Researcher: The target is a fimbrial protein from Pantoea, possibly just one domain of it. Where does our nanobody sit?

Modeller: Along a set of strands rich in hydrophobic side chains, and on the neighbouring loops. All structures and binding effects here are computed rather than measured.

Researcher: The target sequence is: MELARPEEPGGVLTFIPDKTDGTQGEIAGQGNNVVPYRIDGAEWKDSRWVAKNTAPMMLILNPGQQKLKPGTYSGTLNVKLDIP

The starting nanobody, numbered sequentially, is: QVQLVESGGGLVQAGASLRLSCAASGSYYNASIYLNGWYRQAPGKQRELVAAIGNIDSYINYADSVKGRFTISRDRAKNMVYLQMNSLKPEDTAVYYCNFIALSGGKISLSWGQGTQVTVSS

Predicted starting complex, target first:
Amino acid sequence: MELARPEEPGGVLTFIPDKTDGTQGEIAGQGNNVVPYRIDGAEWKDSRWVAKNTAPMMLILNPGQQKLKPGTYSGTLNVKLDIP
Amino acid sequence: QVQLVESGGGLVQAGASLRLSCAASGSYYNASIYLNGWYRQAPGKQRELVAAIGNIDSYINYADSVKGRFTISRDRAKNMVYLQMNSLKPEDTAVYYCNFIALSGGKISLSWGQGTQVTVSS
């Protein structure tokens, strides 16, 4: 499955996490812990990721040593598209 | 929510191959983007990336320690993710977890399974 791609080349996608430590986004983990993540394929700047709308992307997680129970964990990651 | 079940682990000799499978089922967030990965965790260690596959099937990242030996793939129609593991080493011993990340409507969700044990003896 592809990220929903804008119709025009040259657009810019911005990914804005609602929770961050200033270097990575954060998803709520177990208890008071978080699961940090980064977007590979995008540049981190000003507490957000920026990428061309045609760039492939993936998320890389850093769970640490947490004992994460099986299940689903959630957060907010807003996506903006700016077309010149 | 998504339920994930890993399978295919076991006890094998060094140099052997295994193929892990990850089946996704249950109620889905109607997400426009699904991302997948395999992570592993040995006792007392961090859960570390093994392989991740991005929004495009050809966009793949492998940990250096497995590059050239492991291959991630997915079957979107069957909601399956696979990890082919060749030339296994004792250092590959861990519980292997698949994950499923959905992005939709300003939400990011992460699902983990219970894991499957891989033990590689010398």
């Amino acid at each position: 499955m592809e990220l929903a791609r804008p119709e025009e080349p040259g657009g810019v996608l911005t990914f804005i996490p609602d929770k961050t430590d200033g270097t990575q986004g954060e998803i709520a983990g177990q208890g008071n812990n978080v699961v940090p993540y980064r977007i590979d394929g995008a540049e981190w700047k000003d507490s957000r990721w920026v990428a061309k709308n045609t760039a492939p992307m993936m998320l890389i997680l850093n769970p640490g040593q947490q004992k994460l129970k099986p299940g689903t964990y959630s957060g907010t990651l807003n996506v903006k598209l700016d077309i010149p | 929510q998504v339920q994930l079940v890993e399978s295919g682990g076991g006890l094998v000799q060094a140099g052997a191959s295994l193929r892990l499978s990850c089946a996704a089922s249950g109620s889905y967030y109607n997400a426009s983007i699904y991302l997948n990965g395999w992570y592993r965790q040995a006792p007392g260690k961090q859960r570390e990336l093994v392989a991740a596959i991005g929004n495009i099937d050809s966009y793949i990242n492998y940990a250096d320690s497995v590059k050239g030996r492991f291959t991630i793939s997915r079957d979107r129609a069957k909601n399956m993710v696979y990890l082919q593991m060749n030339s296994l080493k004792p250092e590959d011993t861990a519980v292997y977890y698949c994950n499923f990340i959905a992005l939709s409507g300003g939400k990011i969700s992460l699902s983990w399974g219970q894991g499957t044990q891989v033990t590689v003896s010398s």

The first candidate swaps Tyr34 to Ser in the nanobody's CDR1, where the tyrosine has no lasting target contact. Is it likely to gain or lose affinity?

Modeller: Likely to lose it, so the start remains the working design. Serine makes no lasting contact either, and nearby Leu35 leaves the target's Met58. The ring may help shape the loop.

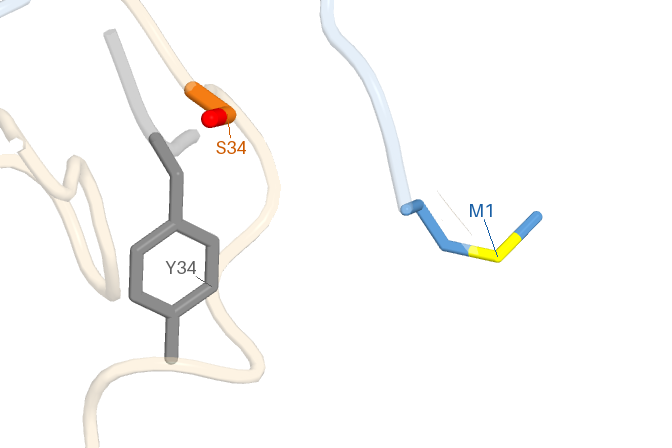
Tyr34 to Ser near target Met1, with the old side chain gray, the new one orange and the target blue. In every panel, a dashed line is a polar contact in that particular model; the text follows the consensus of the predictions, so the two can differ.

Researcher: Leu110, in CDR3, lies against the target's Ile27 and Leu61 and pairs backbones with its Tyr73. Does Leu110 to Asp push predicted affinity up or down?

Modeller: Far down. The nanobody repositions, and aspartate only grazes the target's Glu2. Burying a charge in that greasy patch is probably too costly.

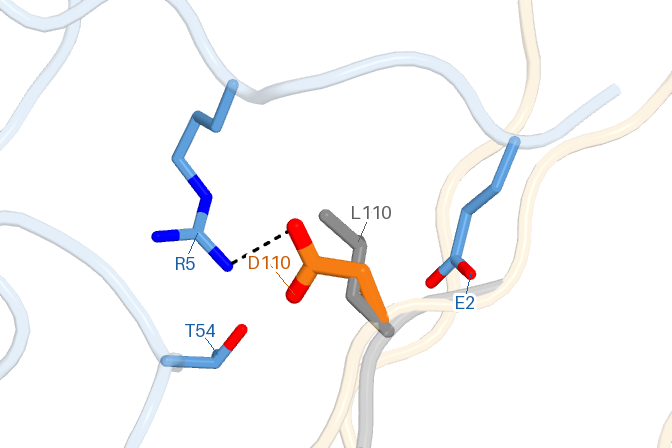
Leu110 to Asp near target Glu2, Arg5 and Thr54, with the old binder overlaid on the new pose.

Researcher: Next come Ile60 to Thr, Ile101 to Val, Lys107 to Ile and Leu110 to Val. Ile60 brushes target Met58, Ile101 meets target Leu59 and Leu61, and Lys107 skims target Gly75 and Leu77. Is predicted binding enhanced?

Modeller: Yes, enhanced, and this becomes the working design. Val110 keeps the leucine's contacts, Val101 retains target Leu59, and Thr60 and Ile107 touch only lightly. Smaller hydrophobic residues may seat better, but no swap can be credited alone.

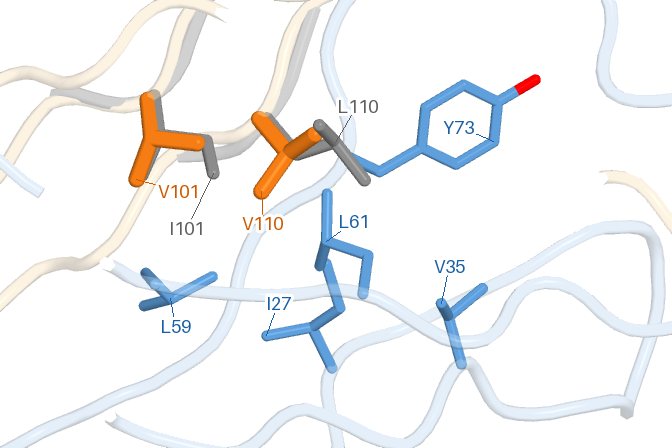
Leu110 to Val and Ile101 to Val beside target Ile27, Leu59, Leu61 and Tyr73.

Researcher: Tyr29, in CDR1, has no regular partner on the target. Does Tyr29 to Ser do anything to binding?

Modeller: Yes, it is predicted to strengthen it, and we carry it forward. Serine has no partner either, so the contacts don't explain the gain.

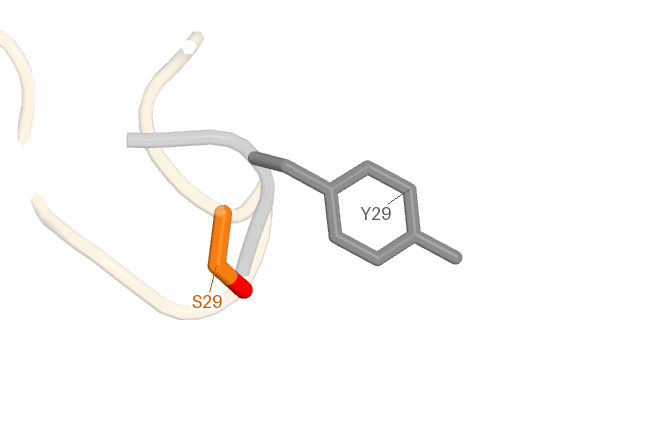
Tyr29 to Ser, with no target residue close enough to draw.

Researcher: Take Leu35 to Ala, Gly54 to Val and Ile108 to Leu. On the target, Leu35 meets Met58 and Leu59, Gly54 grazes Met57 and Met58, and Ile108 lies among Ile27, Tyr37, Gly75 and Leu77. An upgrade?

Modeller: More of a predicted sidegrade, so we don't adopt it. Ala35 loses its contacts, Val54 still only grazes, and Leu108 reaches target Leu59. Gains and losses may cancel.

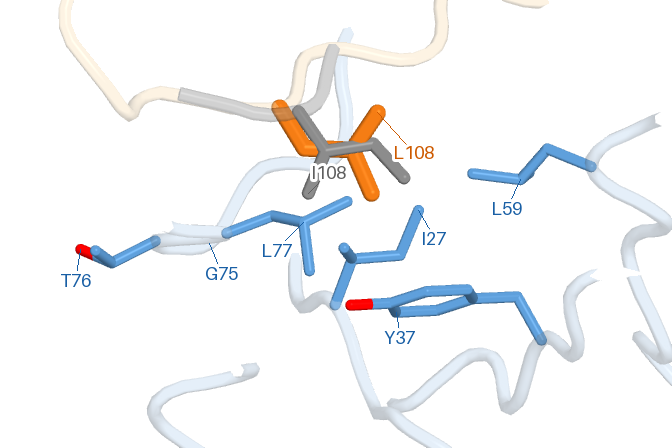
Ile108 to Leu among target Ile27, Tyr37, Leu59 and Leu77.

Researcher: Tyr59, in CDR2, covers the target's Pro56, Met57 and Met58. Would Tyr59 to Met gain or lose affinity?

Modeller: It is likely to lose a great deal. Methionine reaches the same residues, but the nanobody's Gln41 loses hydrogen bonds to the backbone of target Gln65 and Gln66. A flexible chain may brace the interface less well than a ring.

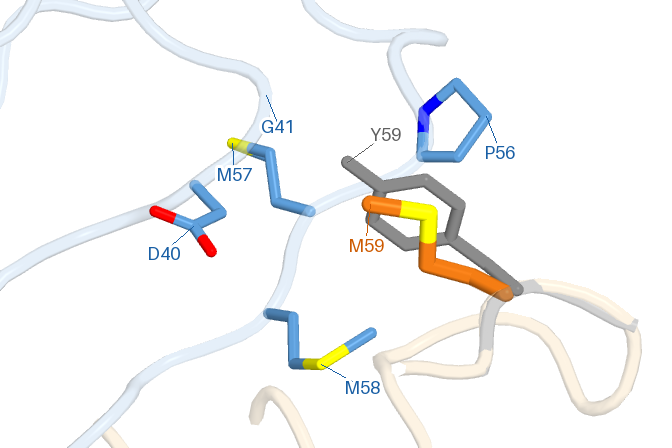
Tyr59 to Met beside target Pro56, Met57 and Met58.

Researcher: And your opinion on Tyr59 to Thr, at that same spot?

Modeller: Predicted affinity goes sharply down. Threonine holds only target Met58, and is probably too short to cover the patch.

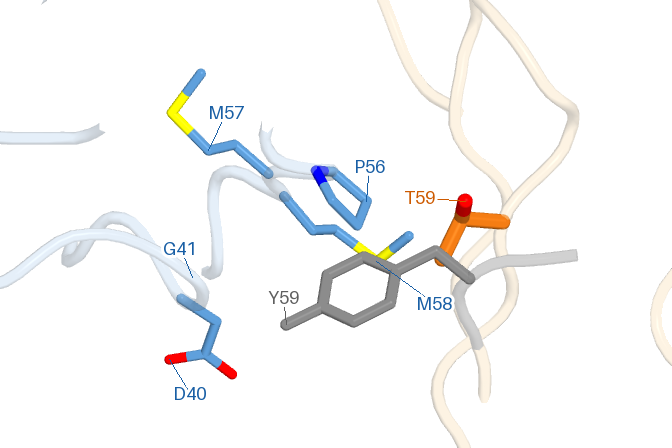
Tyr59 to Thr beside target Pro56, Met57 and Met58.

Researcher: Gly54 just skims target Met57 and Met58. Does Gly54 to Ser enhance binding?

Modeller: No, predicted binding is greatly diminished. Serine presses against target Met58, while neighbouring Asn55 loses its hydrogen bond to target Ala55. CDR2 may be disturbed, though valine's earlier showing argues against simple crowding.

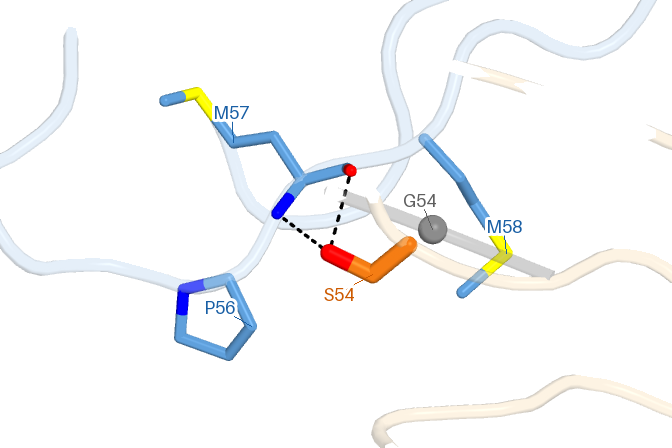
Gly54 to Ser beside target Pro56, Met57 and Met58.

Researcher: Ile56 rests against target Pro56, Leu103 meets target Leu77, and Ser111 hydrogen-bonds to target Thr72. Do Ile56 to Thr, Leu103 to Phe and Ser111 to Gly change anything?

Modeller: Yes, they weaken predicted binding. Phe103 adds target Met1 and Val79, but Thr56 loosens its hold and Gly111 loses the hydrogen bond. Those losses may outweigh the extra packing.

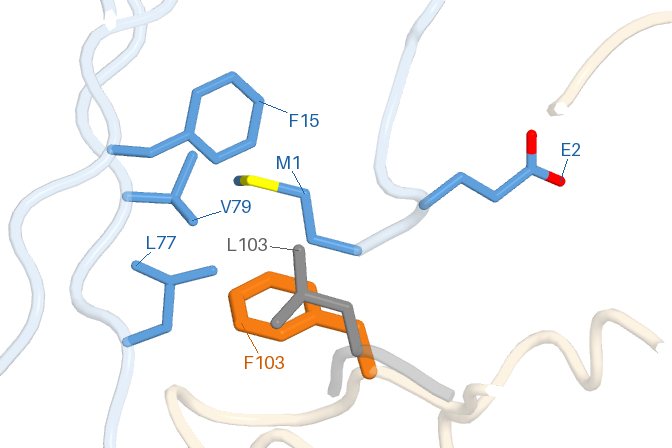
Leu103 to Phe near target Met1, Phe15, Leu77 and Val79.

Researcher: Now Asn99 to Gly, Leu103 to Ile, Ile107 to Ser and Ser111 to Lys. Asn99 brushes target Leu61, Ile107 skims target Ser74, Gly75 and Leu77, and the others sit as before. Is that an upgrade?

Modeller: No, a large predicted downgrade. Gly99 loses touch, but Ile103, Ser107 and Lys111 keep similar partners, and framework hydrogen bonds to target Gln65 and Gln66 disappear. The local contacts don't identify a culprit.

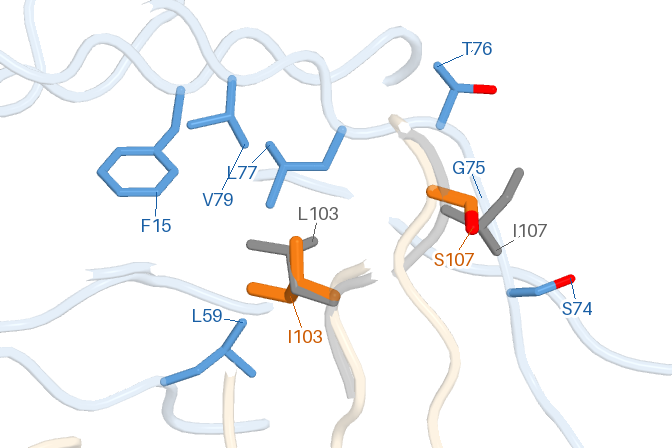
Leu103 to Ile and Ile107 to Ser along target Ser74, Gly75, Thr76 and Leu77.

Researcher: Assess Ile33 to Tyr with Leu35 to Ala and Ile108 to Leu. Ile33 now has no persistent contact, Leu35 meets target Met58 and Leu59, and Ile108 sits by target Ile27, Tyr37 and Leu77.

Modeller: Likely to gain affinity, and this is the new working design. Tyr33 finds no lasting partner, and Ala35 touches lightly. Leu108 adds target Leu59, while Tyr34 settles against target Phe15 and Met57. The alanine may make room for this repacking. The earlier pairing of Ala35 and Leu108, with Val54 and Ile33, was neutral, so context seems to matter.

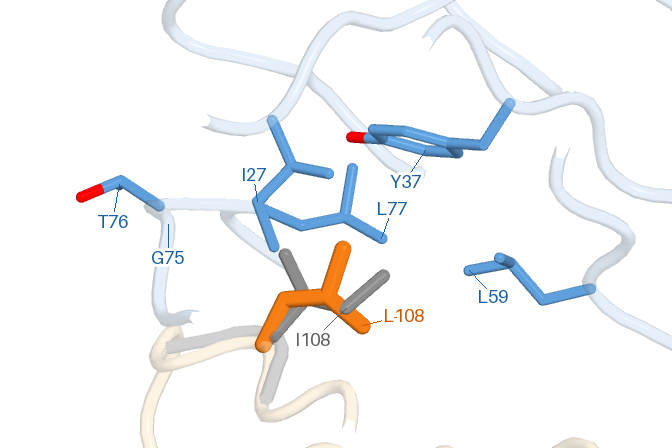
Ile108 to Leu surrounded by target Ile27, Tyr37, Leu59 and Leu77.

Researcher: With Tyr34 and Leu108 placed that way, and Ser111 bonded to target Thr72, do Tyr34 to Glu, Leu108 to Gly and Ser111 to Tyr push affinity up or down?

Modeller: Steeply down in the prediction. Glu34 disengages, Gly108 leaves the hydrophobic pocket empty, and Tyr111 leans on target Thr72 without the hydrogen bond. Any of these could contribute.

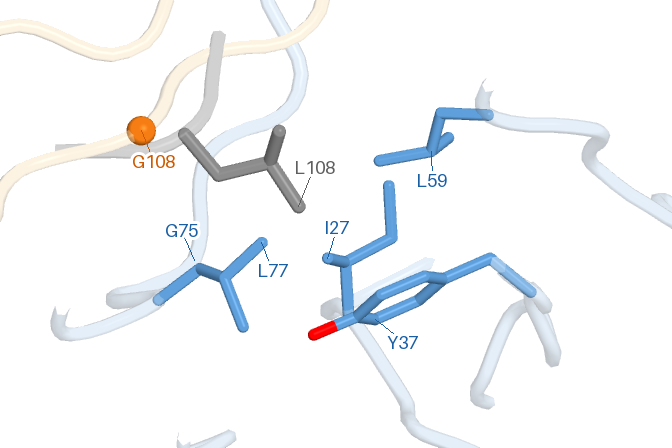
Leu108 to Gly among target Ile27, Tyr37, Leu59 and Leu77.

Researcher: Gly54 still lies lightly by target Met57 and Met58. Is binding enhanced by Gly54 to Phe?

Modeller: No, it is predicted to be much diminished. The ring meets target Met1 and Met58, the nanobody moves, and Tyr34 leaves target Phe15 and Met57. The ring probably doesn't fit the previous arrangement.

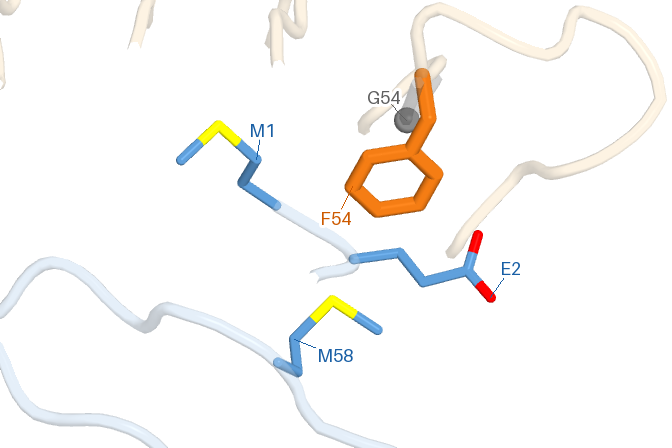
Gly54 to Phe near target Met1, Glu2 and Met58, with the old binder overlaid on the new pose.

Researcher: Does Gly54 to Pro, in the same place, do anything?

Modeller: Yes, it greatly weakens predicted binding. Proline ends up against target Glu2, and Tyr34 loses those same partners. Its rigid backbone may distort CDR2.

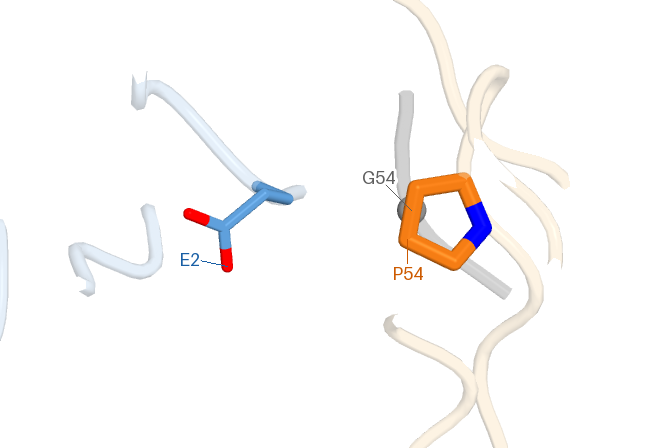
Gly54 to Pro near target Glu2, with the old binder overlaid on the new pose.

Researcher: Tyr59 still covers target Pro56, Met57 and Met58. Is Tyr59 to Asp an upgrade?

Modeller: No, a severe predicted downgrade. Aspartate leaves that patch and lands by the like-charged target Glu2. Repulsion may add to the cost of losing the ring.

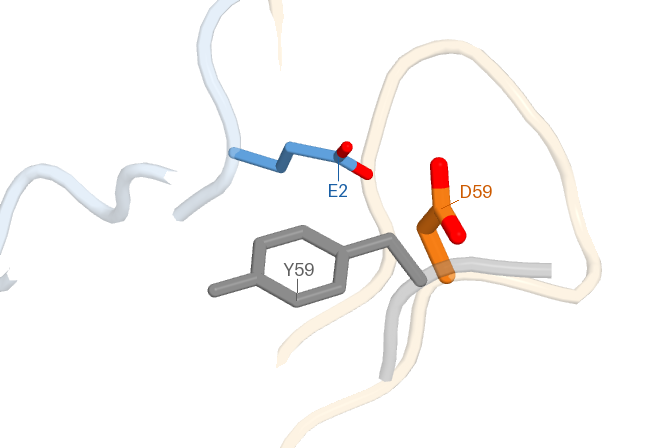
Tyr59 to Asp near target Glu2, with the old binder overlaid on the new pose.

Researcher: Assess Asn55 to Asp, Leu103 to Tyr and Val110 to Ala. On the target, Asn55 hydrogen-bonds to the backbone of Ala55 and Met57, Leu103 meets Phe15, Leu77 and Val79, and Val110 meets Ile27 and Leu61.

Modeller: Likely to lose much affinity. Asp55 loses target Ala55, plausibly because its side chain cannot donate a hydrogen bond. Tyr103 gives up target Phe15 despite gaining a hydrogen bond to target Leu77, and Ala110 falls short of target Ile27. The effects can't be separated.

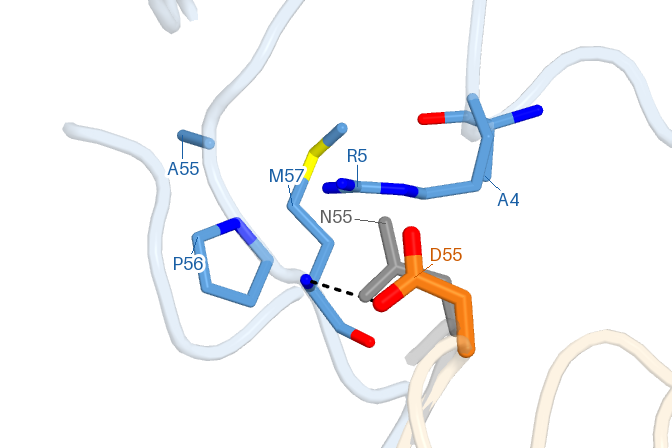
Asn55 to Asp beside target Ala55, Pro56 and Met57.

Researcher: From those same contacts, do Asn55 to Thr, Tyr59 to Phe and Val110 to Ile move affinity up or down?

Modeller: Far down, as modelled. Ile110 keeps valine's contacts, but Thr55 and Phe59 both leave the stretch around target Met57. That points to CDR2, without showing which swap matters.

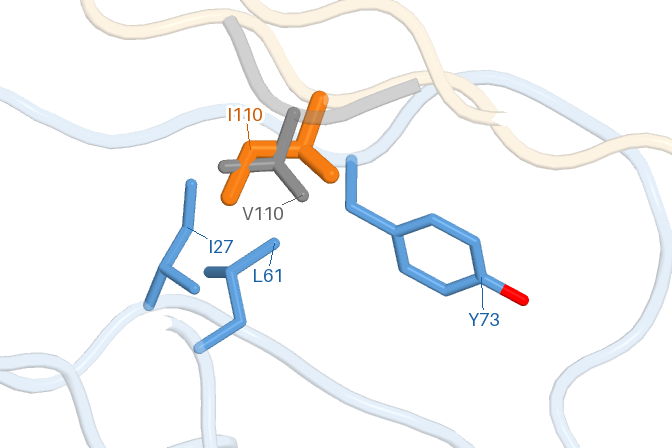
Val110 to Ile beside target Ile27, Leu61 and Tyr73.

Researcher: Which design comes out best?

Modeller: The one carrying Ser29, Tyr33, Ala35, Thr60, Val101, Ile107, Leu108 and Val110. It is predicted to bind far better than the start, with a confidently modelled interface.

Its sequence is: QVQLVESGGGLVQAGASLRLSCAASGSYSNASYYANGWYRQAPGKQRELVAAIGNIDSYTNYADSVKGRFTISRDRAKNMVYLQMNSLKPEDTAVYYCNFVALSGGILSVSWGQGTQVTVSS

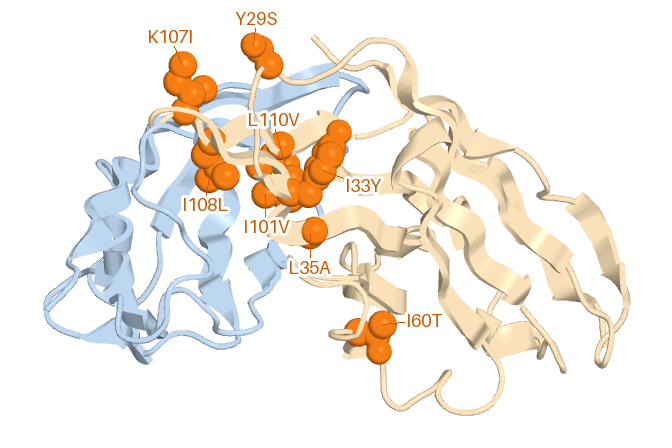
The final complex, with the target pale blue, the binder pale orange and the changed side chains as orange spheres.

Researcher: So what does this target want from a binder?

Modeller: The predictions favor a CDR3 that pairs backbones with the target's Gly71 to Leu77 strand. Val101, Leu103, Leu108, Val110 and the adjoining Trp112 supply hydrophobic side chains to the patch around target Ile27, Leu59, Leu61 and Leu77, while Ser111 hydrogen-bonds to target Thr72. Along target Ala55 to Leu59, they favor tyrosines at nanobody positions 34 and 59, asparagine at 55 and glycine at 54. The framework adds hydrogen bonds to the backbone of target Leu61 and Gly64 to Gln66. They disfavor charge at 110, replacing Tyr59, and serine, phenylalanine or proline at 54. Stripping 108 or 110 to a tiny residue also looks risky, though that evidence comes only from combined swaps.